# Side-chain substitutions in a minibinder against a Vibrio ATP-dependent zinc protease

The starting design is a 63-residue minibinder that rests two helices against an ATP-dependent zinc protease from Vibrio, possibly represented here by a single domain. All structures and binding outcomes below are computed, and none has been measured.

Target sequence: MAKDGVYVNTRSDYLLKSEPLFKVGHIEVVEVNGMKFPAKLDTGADVSSMNAVNIKRFKKDGQDMVSFTYQNNQGDKQDFTKPVIDVMRIKAKKGEKVNIRPVVEMKVKLGDLEKEVRVNLQDRSRFEYSMILGKNFLKHGAVVSSDEDYLLGDLE

Starting design: SKAIRERIREGLEREEEELRARLRFVRKNMGNSPEARRIRRALIRAILRIREILFKYFGKELQ

Structure prediction before any mutation:
């Protein structure tokens, strides 16, 4: 049990003085593959999601792959081909088939923060926001302001 | 008429470019005060609204 060198000093000071690492608005401009658009920062969502249409799964050299088109109501539209790193099974209505959502990694920039985020793919064309960044994006000390927007991201 | 619609589209495109120039000016010259942040956020909202209008109501005509 390694309790002496790591446990004694830094843990108790850190825990007693822990503060959020950064504050974000509930809506922020993010950058994904050169596109800048509003995304929702959602503490009520465990996972992140991204609008995708024309979703086609295939294998390449034994690897699970997906091609899809991202588009939004800001006029952004790009095609992607990415490895499928997981699948989500989403129960629809009773008696209907289970929805299967491929999961890919997307590099997301918000202000000075840039990281690979696992996002599930679904047709979000009817939702106000084409990207939702959930707890898997926020988990490193982000605090989401419910009444502020565009605190970090920018269109320039 | 088609001529009026085109003038509206061009006017919105000019307004977006003016707002983007103002956003660059604020970023370069006004620092990070609470007032500069409020102005920047207002400009971002306005630009995004214009982009949405251009896409939703004028983008399909250009295809």
């Amino acid at each position: 049990m390694a309790k002496d060198g790591v446990y004694v000093n830094t843990r108790s000071d850190y825990l007693l003085k822990s503060e959020p690492l950064f504050k974000v608005g509930h809506i922020e401009v993010v950058e994904v593959n050169g596109m800048k658009f509003p995304a929702k920062l959602d503490t009520g969502a465990d996972v992140s999601s991204m609008n995708a249409v024309n979703i086609k799964r295939f294998k390449k050299d034994g690897q699970d792959m997906v091609s899809f088109t991202y588009q939004n109501n800001q006029g952004d539209k790009q095609d992607f081909t990415k490895p499928v790193i997981d699948v989500m099974r989403i129960k629809a209505k009773k008696g209907e088939k289970v929805n299967i959502r491929p999961v890919v990694e997307m590099k997301v920039k918000l202000g000075d923060l840039e990281k690979e985020v696992r996002v599930n793919l679904q047709d979000r064309s009817r939702f106000e926001y084409s990207m939702i960044l959930g707890k898997n994006f926020l988990k490193h000390g982000a605090v989401v302001s419910s009444d502020e927007d565009y605190l970090l991201g920018d269109l320039e | 008429s088609k001529a009026i619609r085109e003038r509206i589209r061009e006017g919105l495109e000019r307004e977006e470019e003016e707002l983007r120039a103002r956003l660059r000016f604020v970023r370069k010259n006004m620092g990070n005060s609470p007032e500069a942040r409020r102005i920047r956020r207002a400009l971002i909202r306005a630009i995004l609204r214009i982009r949405e209008i251009l896409f939703k109501y004028f983008g399909k005509e250009l295809q």

Helix 1 meets the end of the target chain. Binder R20 and R24 form salt bridges with target E156, L23 lies against that residue, and R27 hydrogen-bonds to its backbone while pairing with target D154.

Helix 2 covers more ground. Binder R41, I44, R45 and I47 line the target loop containing Y150, L151 and L155, with R45 bridging to D149. Binder L48 sits among target P38, Q74, Y150 and L155. Farther along, R51 makes polar contacts with target K36, Q74 and D76, and F55 rests on target N73 and G75.

## R24M + R27L + L48E

This mutant is predicted to bind much worse than the starting design, which is retained. No reliable pose emerges. The substitutions remove two arginines that pair with target D154 and E156 and put a carboxylate where leucine meets a largely nonpolar patch. Either the lost charge pairing or the cost of burying an acid could be responsible.

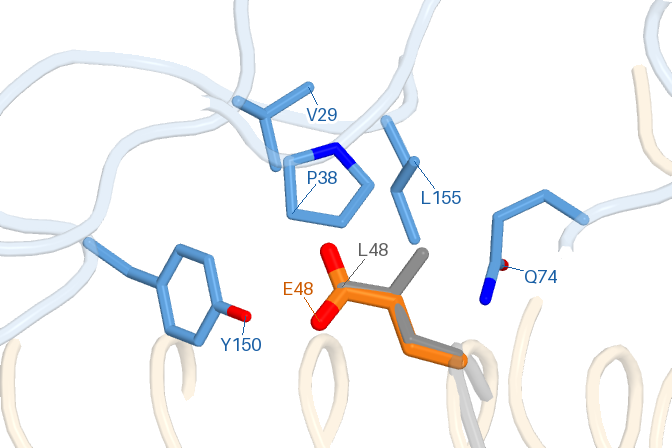
L48E overlaid on the earlier pose near target P38, Y150 and L155, with the old side chain gray, the new one orange and target residues blue. Dashes in these pictures mark polar contacts in a single prediction; some don't hold up in repeat predictions, and the text doesn't count them.

## L23G + R40K

The calculation favors this pair, which becomes the best design so far. Glycine gives up the contact between binder L23 and target E156. K40 only grazes target D154, whereas arginine grazed both D154 and L151, and binder R27 stops packing against D154. These losses do not explain the gain, particularly as glycine usually destabilizes a helix.

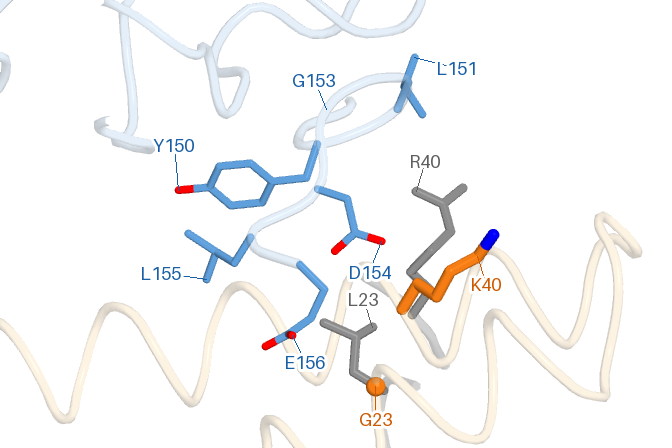
L23G + R40K with target L151, D154 and E156.

## R20M + E61Q

The predicted effect is strongly negative, and the mutant is dropped. M20 lies against target L155 and E156 but cannot keep arginine's salt bridge to E156. Q61, in a binder loop previously clear of the target at this position, brushes target G75 and K77.

Binder F55 and K56 gain contacts with target Q74 and N73, respectively, but L48 and R51 each lose a hydrogen bond to Q74, and R27 no longer packs against E156. The added packing may be poor compensation for the lost polar bonds.

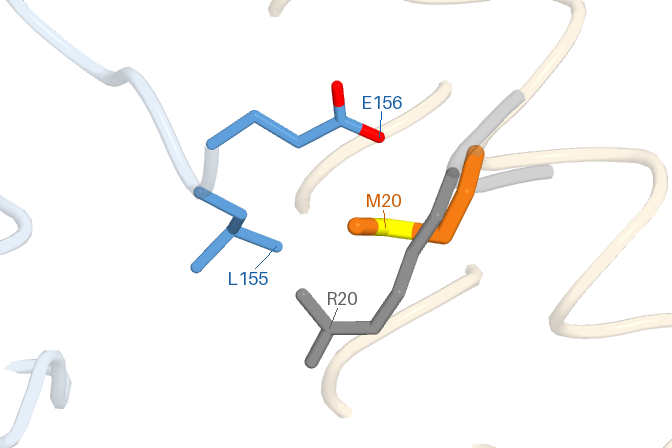
R20M beside target L155 and E156.

## R20H + K28E + E35R + L48F

These substitutions are predicted to improve binding and are all carried forward. F48 keeps leucine's contacts and also reaches target V29 and F37, suggesting that the larger ring fills this nonpolar patch more fully. H20 trades the salt bridge with target E156 for a hydrogen bond and adds contact with L155. Positions 28 and 35 make no lasting target contact before or after.

Binder I44 now reaches target V29, and K40 pairs with D154. Meanwhile, R27 loses its salt bridge to D154, and R51 loses its bonds to D76 and the Q74 backbone. The ring is a plausible source of the gain, but it is not tested alone.

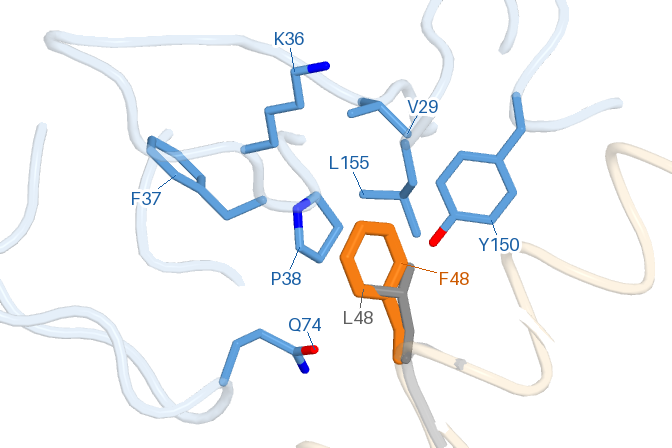
L48F among target V29, F37, P38, Y150 and L155.

## E10R + E52R + G59S

This combination is strongly disfavored by the calculation and is discarded. It has no dependable placement on the target. Only binder E52 had a steady contact, with target N73, while positions 10 and 59 lay outside the interface. The contacts offer little explanation, although an effect on the binder's own fold is possible.

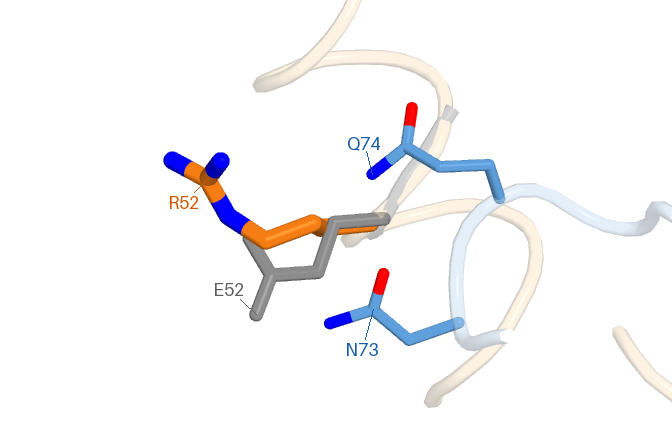
E52R overlaid on the earlier pose beside target N73 and Q74.

## H20Y + R41Y

Binding is predicted to be much worse with the two tyrosines, so neither is kept. The bound arrangement becomes uncertain. In the best design so far, H20 hydrogen-bonds to target E156, while R41 packs against Y150 and L151 and engages both the backbone and carboxylate of D149. Tyrosine lacks arginine's charge and is bulkier than histidine, so either site may be disturbed.

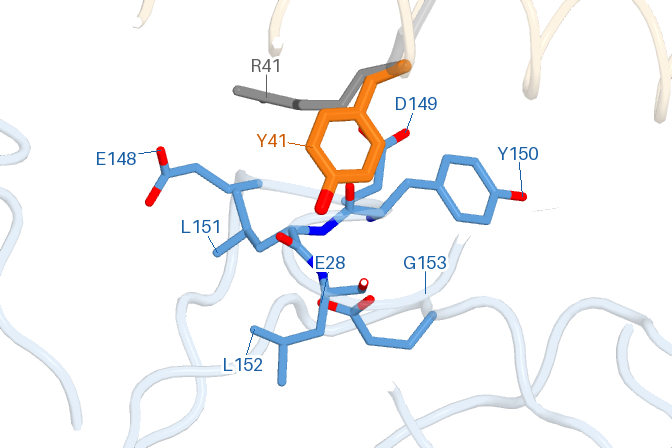
R41Y overlaid on the earlier pose near target D149, Y150 and L151.

## R38Q + R41N + I47R

The mutant is predicted to be highly damaging and is set aside, with no convincing pose. Binder R38 had no steady target contact. Asparagine at 41 is neutral and probably too short to reproduce arginine's reach along target D149 to L151. I47R also places a charge where isoleucine made a hydrophobic contact with target L155.

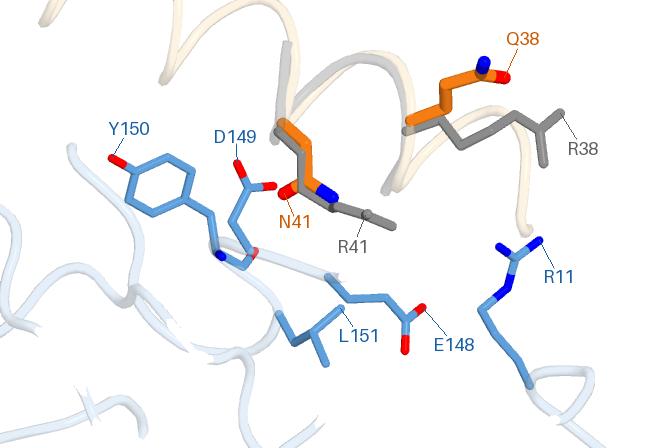
R38Q + R41N overlaid on the earlier pose near target D149, Y150 and L151.

## K40N + I44Y + F48V + F55Y

The calculation heavily disfavors these substitutions, leaving the best design so far unchanged. The binder cannot be placed with confidence. K40N removes the charge paired with target D154, and F55Y adds a hydroxyl to the ring beside target N73. Positions 44 and 48 share target V29, Y150 and L155, so enlarging one while shrinking the other plausibly spoils their joint fit.

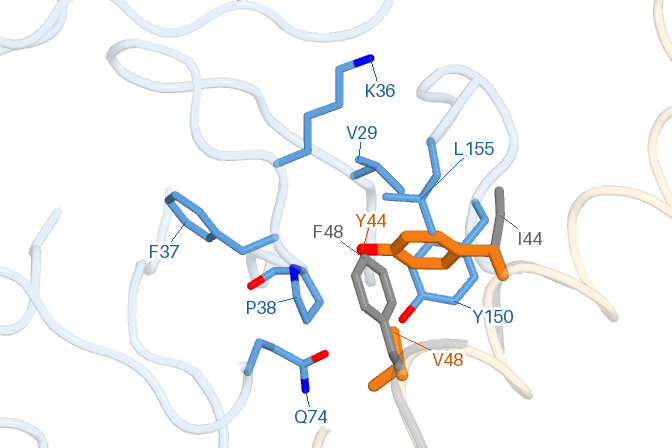
I44Y + F48V overlaid on the earlier pose near target V29, P38, Y150 and L155.

## R27Y + R51P + F55W

This mutant is predicted to impair binding severely and is not pursued. No well-defined complex results. Tyrosine replaces the arginine against target E156, and tryptophan enlarges the ring against N73. Proline is the likeliest problem: besides removing the arginine that lies on target Q74, it lacks the backbone NH needed for regular hydrogen bonding within helix 2.

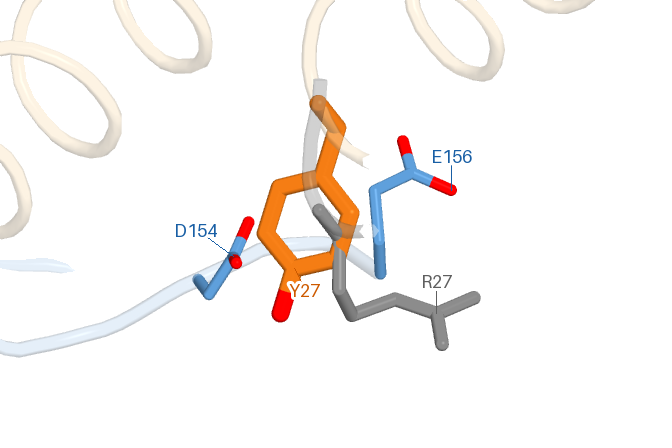
R27Y overlaid on the earlier pose beside target D154 and E156.

## K40A + I44R + F48L

A large negative effect is predicted, and the mutant is rejected without a settled pose. Alanine cannot pair with target D154, and I44R brings a charge against V29, Y150 and L155. Leucine at 48 served in the starting design, so it is not inherently incompatible, but it did not reach target V29 or F37.

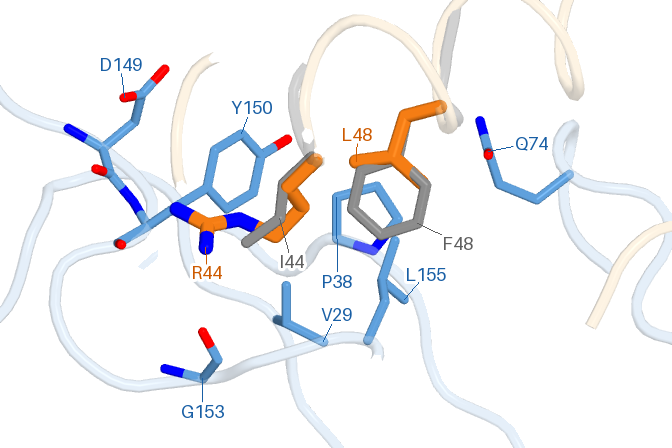
I44R + F48L overlaid on the earlier pose near target V29, Y150 and L155.

## R41F + R51Y

This pair is predicted to bind far worse and is not carried forward. The binder moves to a different pose. F41 contacts target Q63 instead of D149 to L151. Y51 leaves target Q74 for V87, M88, R89 and I100, hydrogen-bonding to the R89 backbone. The two arginines may help specify the original site, and the new contacts evidently do not compensate for leaving it.

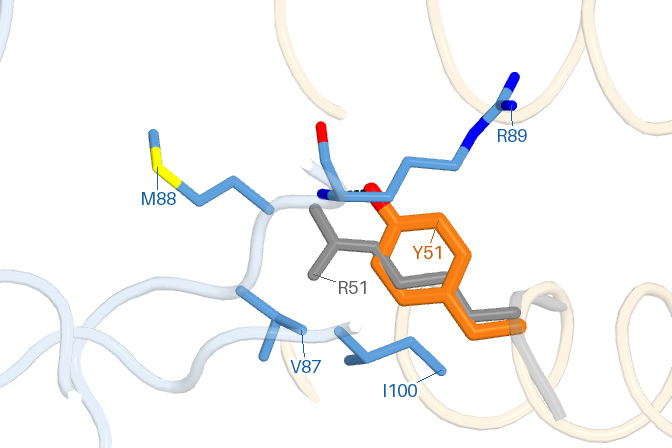
R51Y with target V87, M88, R89 and I100, with the previous binder overlaid on the mutant's pose.

## H20R + G23L + F55H

These substitutions are strongly disfavored by the calculation, so the best design so far stands. No credible pose is found. Two of them restore starting residues that contacted target E156, replacing a hydrogen-bonded histidine and a glycine that only brushes it. The third puts a smaller, more polar ring against target N73. The loss could reflect F55H, the undoing of earlier gains, or both.

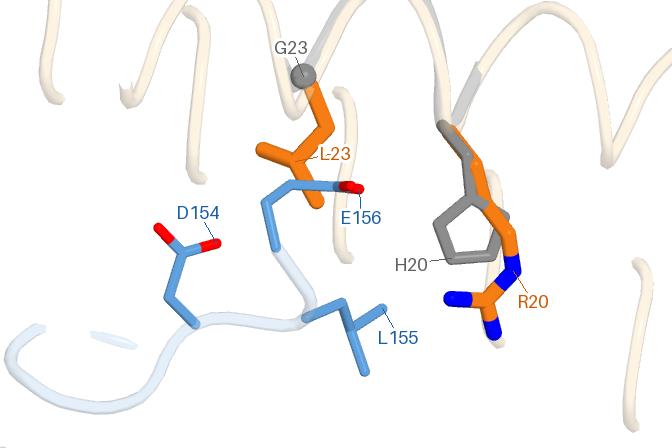
H20R + G23L overlaid on the earlier pose near target L155 and E156.

## R38M + F48W + E52D + F55M

The mutant is predicted to be very damaging and is abandoned, its placement unresolved. Tryptophan may be too large for the space phenylalanine occupies among target V29, F37, P38 and Y150. Both contacts with target N73 also change, as E52D shortens one side chain and F55M removes a ring. Position 38 had no lasting contact to lose.

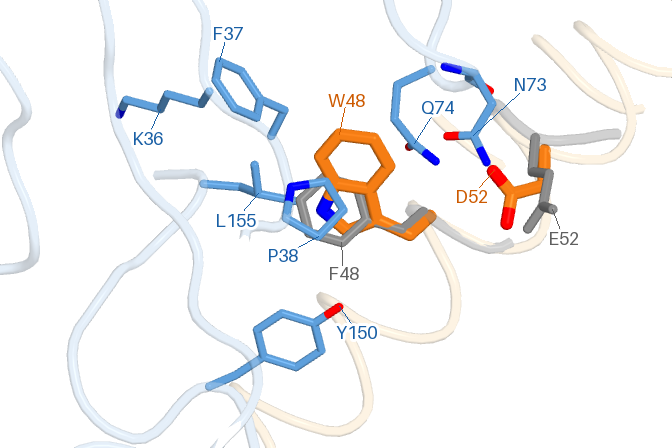
F48W + E52D overlaid on the earlier pose near target F37, P38, N73 and Y150.

## E18A + R22L + E52R

This mutant is predicted to be advantageous and becomes the best design so far. R52 lies against target N73, as glutamate did, and positions 18 and 22 remain off the interface. Binder K40 loses its salt bridge to target D154, so the contacts do not account for the gain. Alanine and leucine may help helix 1 fold. Because E52R also appeared in the disfavored E10R + E52R + G59S, it cannot alone explain both outcomes.

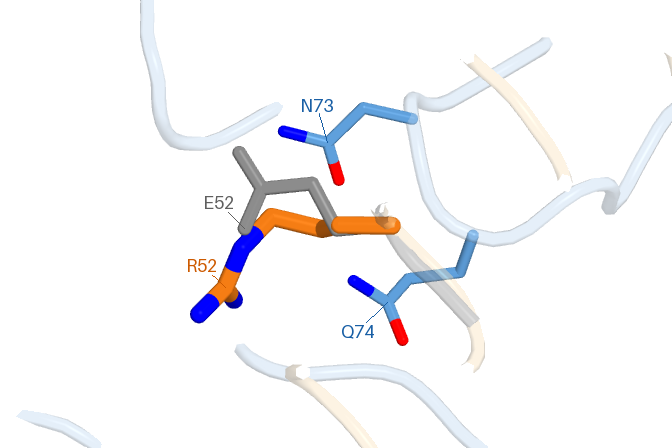
E52R beside target N73 and Q74.

## R24K + R51P + F55Y

Predicted binding is far worse, and the substitutions are discarded. The pose is again uncertain. Lysine preserves the charge facing target E156, though with fewer hydrogen-bonding options than arginine, and tyrosine preserves a ring beside N73. Proline replaces the residue against target Q74 and probably distorts helix 2, consistent with the earlier mutant containing R51P.

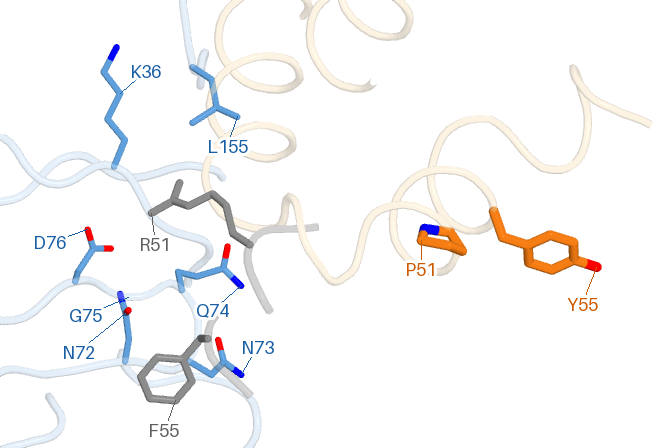
R51P + F55Y overlaid on the earlier pose near target N73, Q74 and G75.

## F48L + F55Y + L62D

The predicted effect is large and negative, so this mutant is also dropped, with no trustworthy pose. F48L shrinks the side chain that reaches target V29 and F37, and F55Y adds polarity beside N73. Binder L62 packs against target G75 and shares a backbone hydrogen bond with it. Aspartate could in principle keep that bond, but would replace a nonpolar contact with a charge.

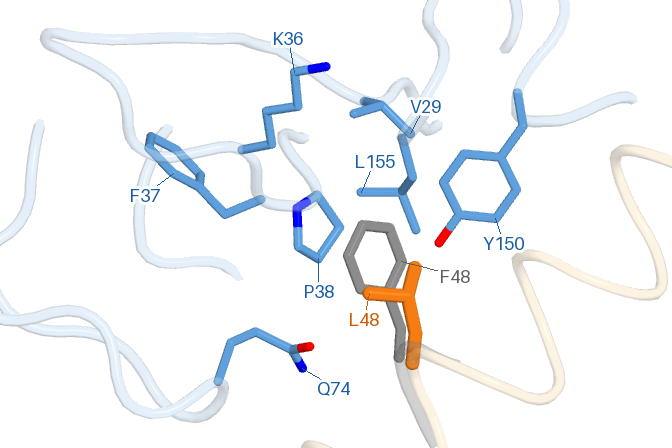
F48L overlaid on the earlier pose among target V29, F37, P38 and Y150.

## The final design and the target's preferences

The best design overall comes from the E18A + R22L + E52R mutant and also carries R20H, L23G, K28E, E35R, R40K and L48F. It is predicted to bind much better than the starting design, with a confidently modelled interface.

Final design: SKAIRERIREGLEREEEALHALGRFVRENMGNSPRARRIKRALIRAIFRIRRILFKYFGKELQ

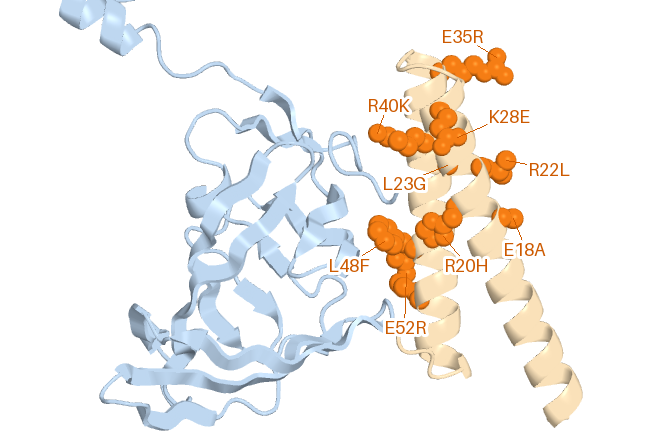
The whole final complex, with the target pale blue, the binder pale orange and side chains that differ from the start as orange spheres.

The predictions favor a hydrophobic center on helix 2: phenylalanine at binder position 48 against target V29, F37, P38, Y150 and L155, supported by isoleucines at 44 and 47. Around it, they favor long, basic side chains, with R41 along target Y150 and L151, R45 paired with D149, and R51 on Q74. Binder R52 and F55 cover target N73, and L62 meets G75. On helix 1, H20, R24 and R27 supply hydrogen bonds and positive charge to target E156. Salt bridges to target D154 and D76 appear dispensable.

The calculation disfavors mutants that put charge at 44, 47 or 48, replace F48 with a smaller or larger residue, exchange R41 or F55, or insert proline into helix 2. Every substitution was tested in combination, so these preferences remain inferences about individual positions.